Biochemist: The target is ribosomal RNA small subunit methyltransferase G from Mycoplasmatota.

Its sequence: MYKRLVQEFFPKLDFENLEKYVNLIEFSNKNFNLTAFSGDILWKEGIFESIFTMNFIVGLVNNKENKKLKILDIGAGSGFPSIPFLITNPEIELTISESMQKRCQFLKDVSEKLDLKFNLICKPVQEINPQKFDIITARAVANLEKLEKITKKIHFPKTLLAFIKGPKVFNEVQNCKNCNYKIIKVNNNINKKIFIAFKQVS

The starting nanobody: EVQLVESGGGLVQAGGSLRLSCAASGSISDAVMMGWYRQAPGKQRVVVASILSGGLTRYSNSVKGRFTISRDNAKNTVYLQMNSLKPEDTAVYYCWLVTLDFRPYWGQGTQVTVSS

All the structures and binding effects we discuss are computed, and none is measured in a laboratory.

Numbering each chain sequentially, what does P to R at position 104 of the nanobody do?

Structural biologist: This CDR3 proline rests against the target's F9. The mutant underperforms in silico, so the starting sequence remains the working design. The arginine cannot be placed reliably, but a compact, nonpolar ring probably suits that phenylalanine better than a long, charged chain.

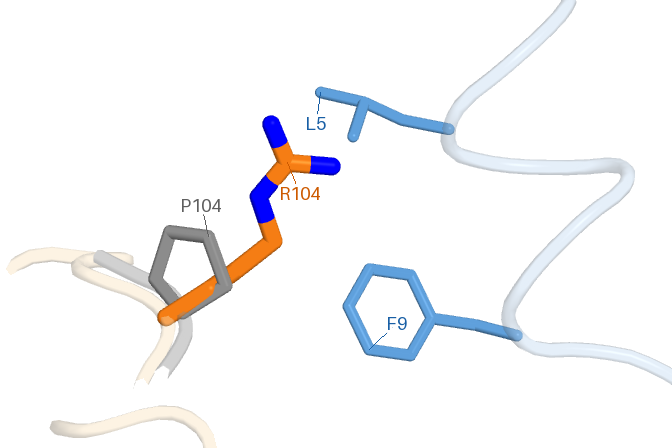
P to R at position 104, overlaid on the earlier pose, with the old side chain gray, the new one orange, and target L5 and F9 blue. The close-ups each come from a single predicted structure, whose polar contacts are dashed; the text follows the consensus of the predictions, so the two can differ.

Biochemist: What about L to I at position 56 together with R to Y at position 58?

Structural biologist: Both are in CDR2. L56 grazes target V58 and N89, while R58 forms a salt bridge with target D14, hydrogen bonds to the T88 backbone and touches P90. The pair is predicted to be harmless, but offers no gain and is dropped. Its geometry is uncertain, and the two effects cannot be separated.

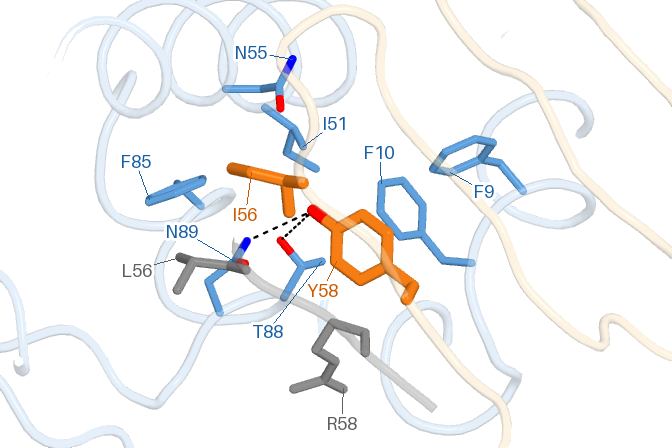
L to I at position 56 and R to Y at position 58, with target residues including N55, F85, T88 and N89.

Biochemist: And M to L at position 33?

Structural biologist: M33, in CDR1, lies against target F10 and F52. The modelled interaction is essentially unchanged, and methionine stays. Leucine touches only F10, suggesting that the contact with F52 is dispensable here.

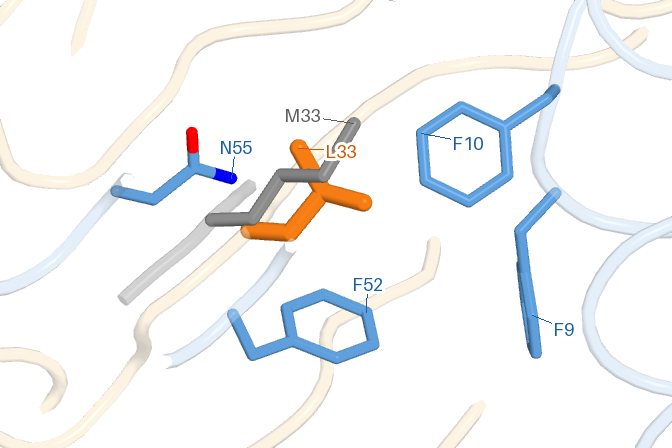
M to L at position 33, with target F9, F10, F52 and N55.

Biochemist: How does V to A at position 98 fare?

Structural biologist: This CDR3 valine contacts target F9 and F52. The mutant is about level by the score, so valine is retained. There is no dependable structure to explain why the smaller side chain is tolerated.

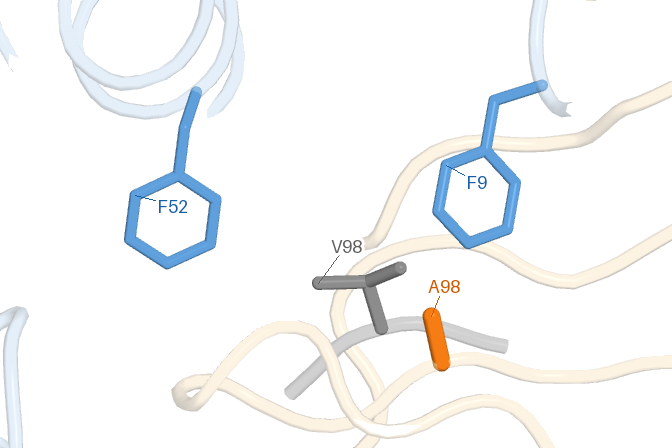
V to A at position 98, with target F9 and F52.

Biochemist: What happens with R to N at position 58?

Structural biologist: The arginine engages target D14, T88 and P90. This mutant is predicted to bind more weakly and is set aside. Its arrangement is unresolved, though a short, neutral asparagine cannot form the salt bridge and may offer little packing in exchange.

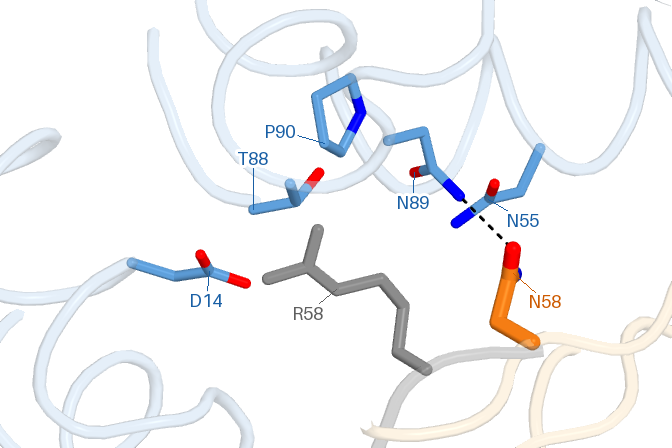
R to N at position 58, with target D14, N55, T88, N89 and P90.

Biochemist: What about L to M at position 52?

Structural biologist: L52, in CDR2, sits against target N55. The mutant outperforms in silico and becomes the working design. Methionine keeps that contact and also reaches target I51, probably because its flexible, unbranched chain extends where leucine cannot.

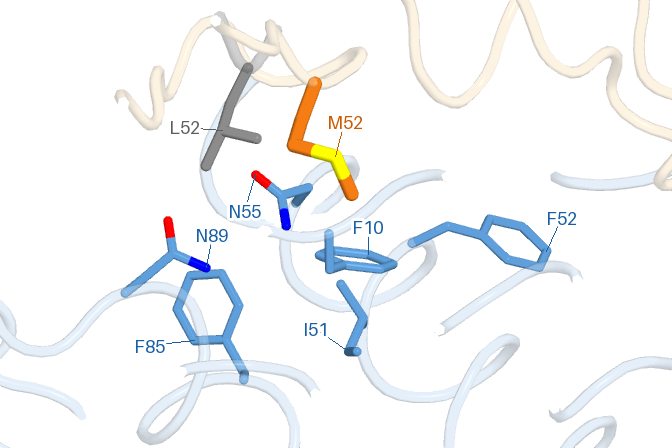
L to M at position 52, with target residues including F10, I51, F52 and N55.

Biochemist: And next door, S to I at position 53?

Structural biologist: In the working design, this serine only brushes target F52, N55 and F56. The modelled interaction gets stronger, and the substitution is carried forward. Isoleucine packs against all three, so a larger hydrocarbon side chain seems a better match for this aromatic face of the helix than a small hydroxyl.

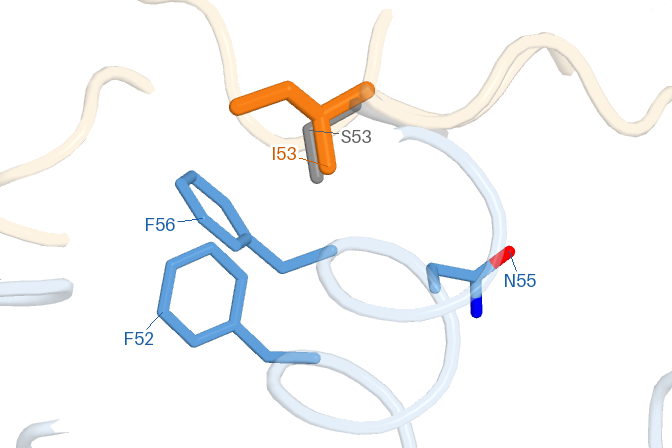
S to I at position 53, with target F52, N55 and F56.

Biochemist: What does F to Y at position 102 do?

Structural biologist: F102, in CDR3, meets target F48 and F52. The substitution is predicted to be helpful and joins the working design. Tyrosine keeps both contacts, adds target Y2 and K44, and both touches and hydrogen bonds to E49 and N187. The binder's L100 also gains a backbone hydrogen bond with target N188. The likely advantage is that the ring preserves aromatic packing while the hydroxyl finds polar partners beside it.

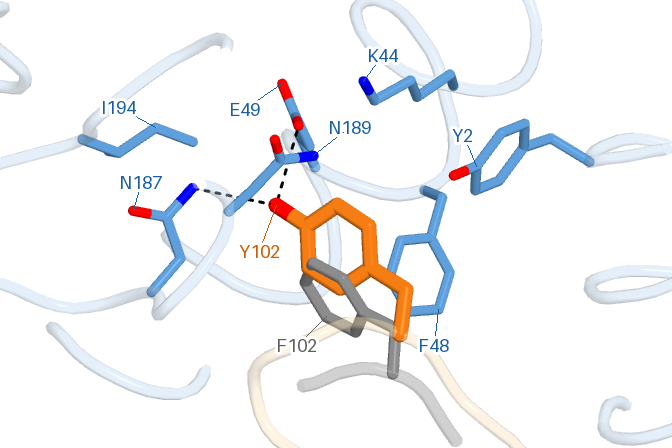
F to Y at position 102, with target residues including Y2, K44, F48, E49 and N187.

Biochemist: How about L to I at position 56 on its own?

Structural biologist: The leucine now rests on target V58 and F85. The mutant is inferior by the score, so leucine stays. Isoleucine touches the same pair, but the binder's Y102 loses its hydrogen bond to target N187. Branching nearer the backbone might shift how the nanobody sits, though the local contacts do not explain the result.

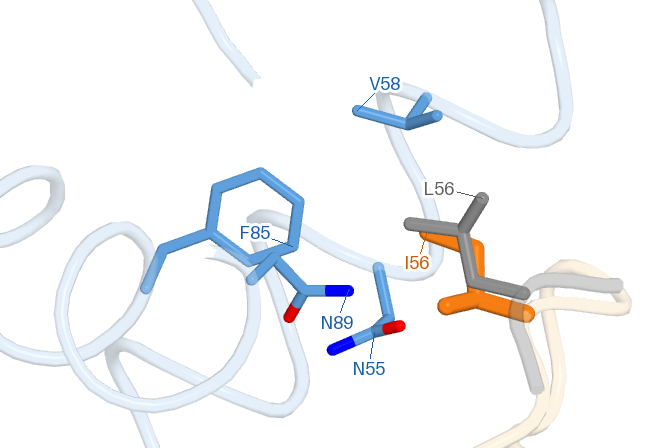
L to I at position 56, with target N55, V58, F85 and N89.

Biochemist: And L to H at position 100?

Structural biologist: This CDR3 leucine contacts target F52 and N188, and its backbone hydrogen bonds to that of N188. The modelled interaction gets weaker, and histidine is not adopted. It still touches N188 but lacks the F52 contact and the hydrogen bond. Its rigid, polar ring may seat the loop less well, even though the binder's V32 and M33 gain contact with target F48.

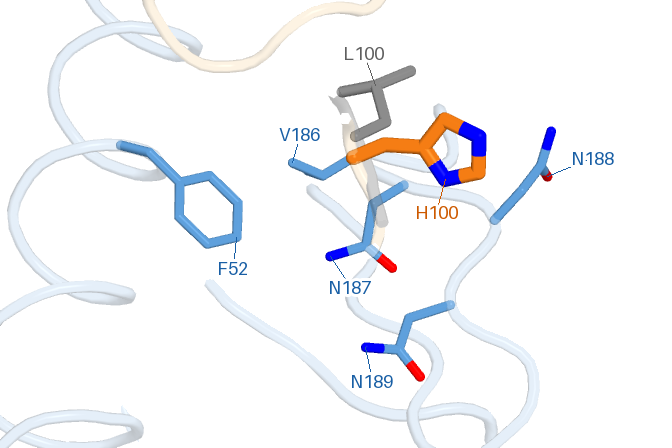
L to H at position 100, with target F52 and V186 through N189.

Biochemist: What comes of M to S at position 33 with R to Y at position 58?

Structural biologist: M33 currently lies on target F9 and F10. R58 touches target P11 and P90 and bonds to D14 and the T88 backbone. The mutant is predicted to bind far more weakly and is discarded. No trustworthy pose emerges. Losing both hydrophobic bulk and a salt bridge is a plausible cause, but neither substitution can be blamed alone.

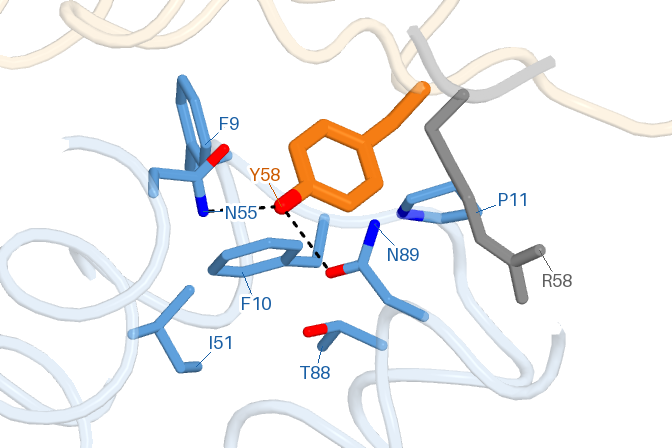
R to Y at position 58, with target residues including F9, F10, P11 and T88.

Biochemist: What about Y to E at position 102?

Structural biologist: The tyrosine nestles among target Y2, K44, F48 and F52, with hydrogen bonds to E49 and N187. The mutant underperforms badly in silico, so tyrosine remains. Glutamate hydrogen bonds to Y2 and touches F48, and the binder's L56 picks up target N89. However, most of the ring's packing is gone and a negative charge now sits near target E49, both probably costly.

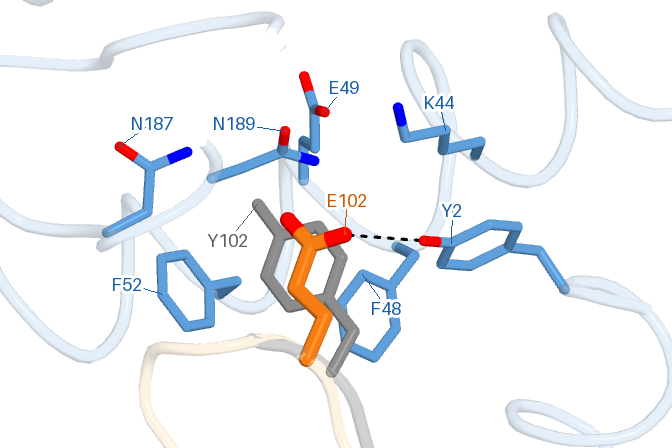
Y to E at position 102, with target residues including Y2, F48, E49 and N187.

Biochemist: How does R to L at position 58 fare?

Structural biologist: Arginine supplies the links to target D14 and T88 while leaning on P11 and P90. Leucine is predicted to be very harmful and is rejected. It contacts target F10, P11 and T88 but makes neither polar bond. The binder's M52 and L56 gain contacts with target I51 and N55, respectively, yet CDR3 loses its hydrogen bonds to target N187 and N188. This hints that position 58 helps orient the whole nanobody.

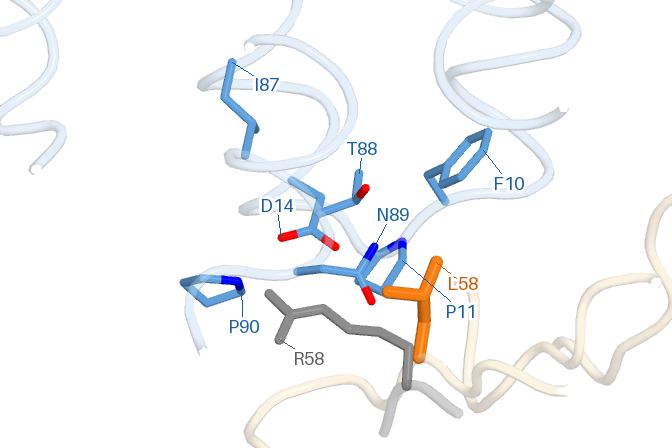
R to L at position 58, with target residues including F10, P11, D14 and T88.

Biochemist: And R to N at position 58, this time in the current working design?

Structural biologist: It replaces the same arginine, with its contacts to target P11, D14, T88 and P90. The modelled interaction gets much weaker, and the working design stands. Asparagine's placement is again unclear, but lost reach and charge would fit both of its results.

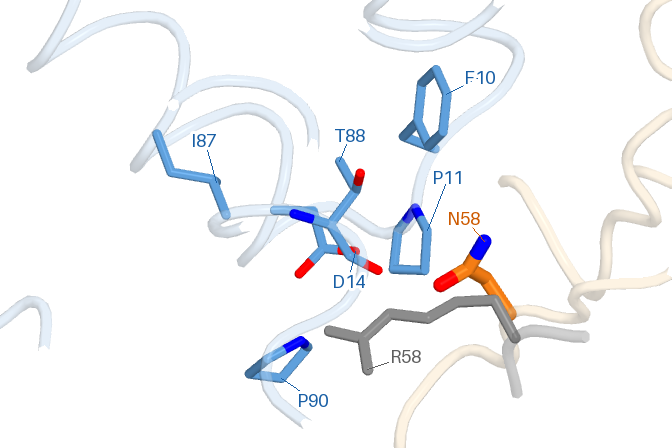
R to N at position 58, with target residues including P11, D14, T88 and P90.

Biochemist: What about R to K at position 58 with L to R at position 100?

Structural biologist: R58 has those same partners, while L100 touches target F52 and pairs its backbone with N188. The mutant is superior by the score, and both substitutions enter the working design. Lysine gives up target P90 but preserves the P11 contact, the D14 salt bridge and the T88 hydrogen bond. R100 trades target F52 for F56, keeps its hold on N188 and adds a hydrogen bond to the K185 backbone. The binder's V32 and M33 also gain target F56 and F52, respectively. Keeping one polar anchor while extending another may explain the gain, though neither substitution is isolated.

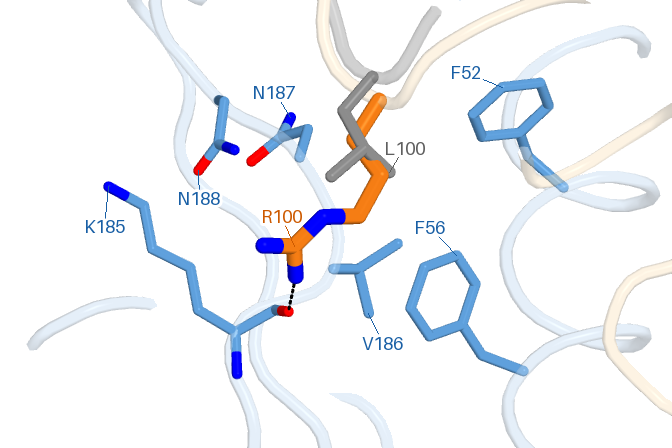
L to R at position 100, with target residues including F52, F56, K185 and N188.

Biochemist: What does V to W at position 32 do?

Structural biologist: This CDR1 valine sits against target F52 and F56. The mutant is predicted to bind more weakly, so valine is kept. Tryptophan reaches target F10, F48, I51 and F52, but the binder's V47 leaves target P11, and Y102 loses both packing and hydrogen bonding with target N187. The bulky ring may win local contacts by displacing the rest of the interface.

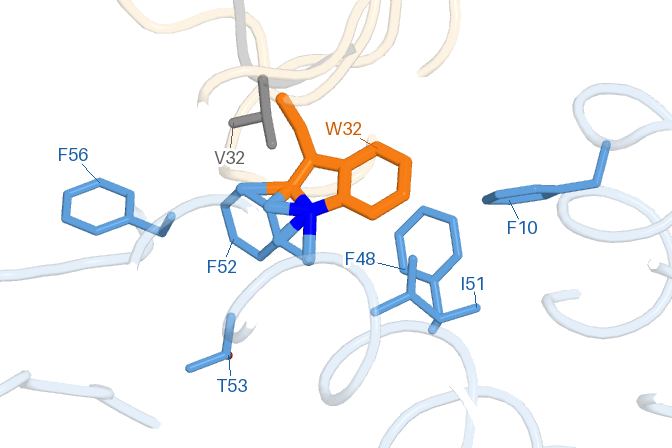
V to W at position 32, with target residues including F10, F48, I51, F52 and F56.

Biochemist: And V to L at position 98 with R to L at position 100?

Structural biologist: V98 contacts target F9 and F52, and R100 engages target F56, K185 and N188. The mutant is far inferior by the score, and neither substitution is kept. L98 touches target F48 instead, while L100 meets F52 and N188 without either of arginine's hydrogen bonds. The binder's L56 gains target N55, but V32, M33 and I53 lose target F56, F52 and N55, respectively. Extra bulk at 98, lost bonding at 100 or both could be responsible.

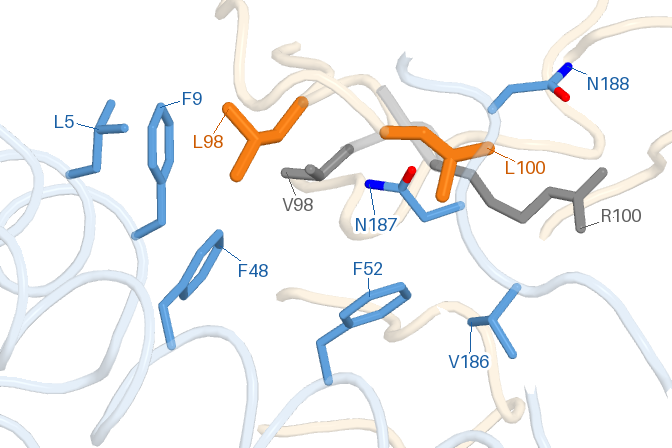
V to L at position 98 and R to L at position 100, with target residues including F9, F48, F52 and N188.

Biochemist: Which design comes out best overall?

Structural biologist: The one combining L to M at position 52, S to I at position 53, R to K at position 58, L to R at position 100 and F to Y at position 102. It is predicted to bind far more tightly than the starting nanobody, and its interface is modelled with confidence.

Its sequence: EVQLVESGGGLVQAGGSLRLSCAASGSISDAVMMGWYRQAPGKQRVVVASIMIGGLTKYSNSVKGRFTISRDNAKNTVYLQMNSLKPEDTAVYYCWLVTRDYRPYWGQGTQVTVSS

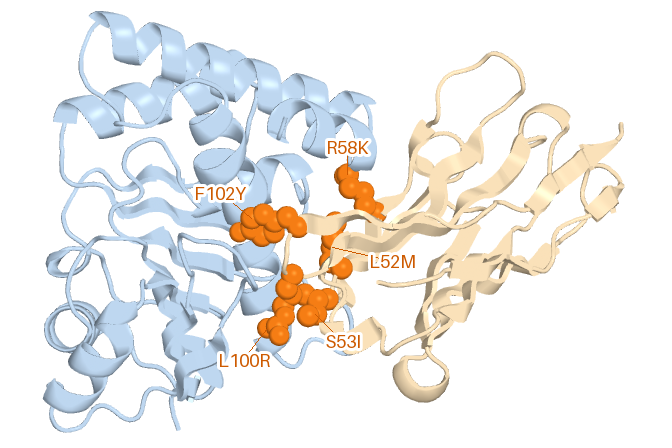
The final complex, with the target pale blue, the binder pale orange and side chains that differ from the start as orange spheres.

Biochemist: So what does this target want from a binder?

Structural biologist: The predictions favor hydrophobic coverage of target F9, F10, F52 and F56, flanked by polar anchors. The binder's V32, M33, V47, W96, V98, P104 and W106 provide much of that coverage, with leucine tolerated at 33 and alanine at 98. Around target N55, they favor flexible methionine at binder position 52 and hydrophobic isoleucine at 53, with leucine at 56 against target V58 and F85.

One anchor is a long, positive side chain at binder position 58, reaching target D14 and the T88 backbone. The other is CDR3, where Y102 combines aromatic packing with hydrogen bonds to target E49 and N187, and R100, favored together with K58, holds the target backbone at K185 and N188.

In the binder, the predictions argue against asparagine or leucine at 58, glutamate at 102, histidine at 100, arginine at 104, isoleucine alone at 56 and tryptophan at 32. They favor added packing where it leaves the polar anchors intact.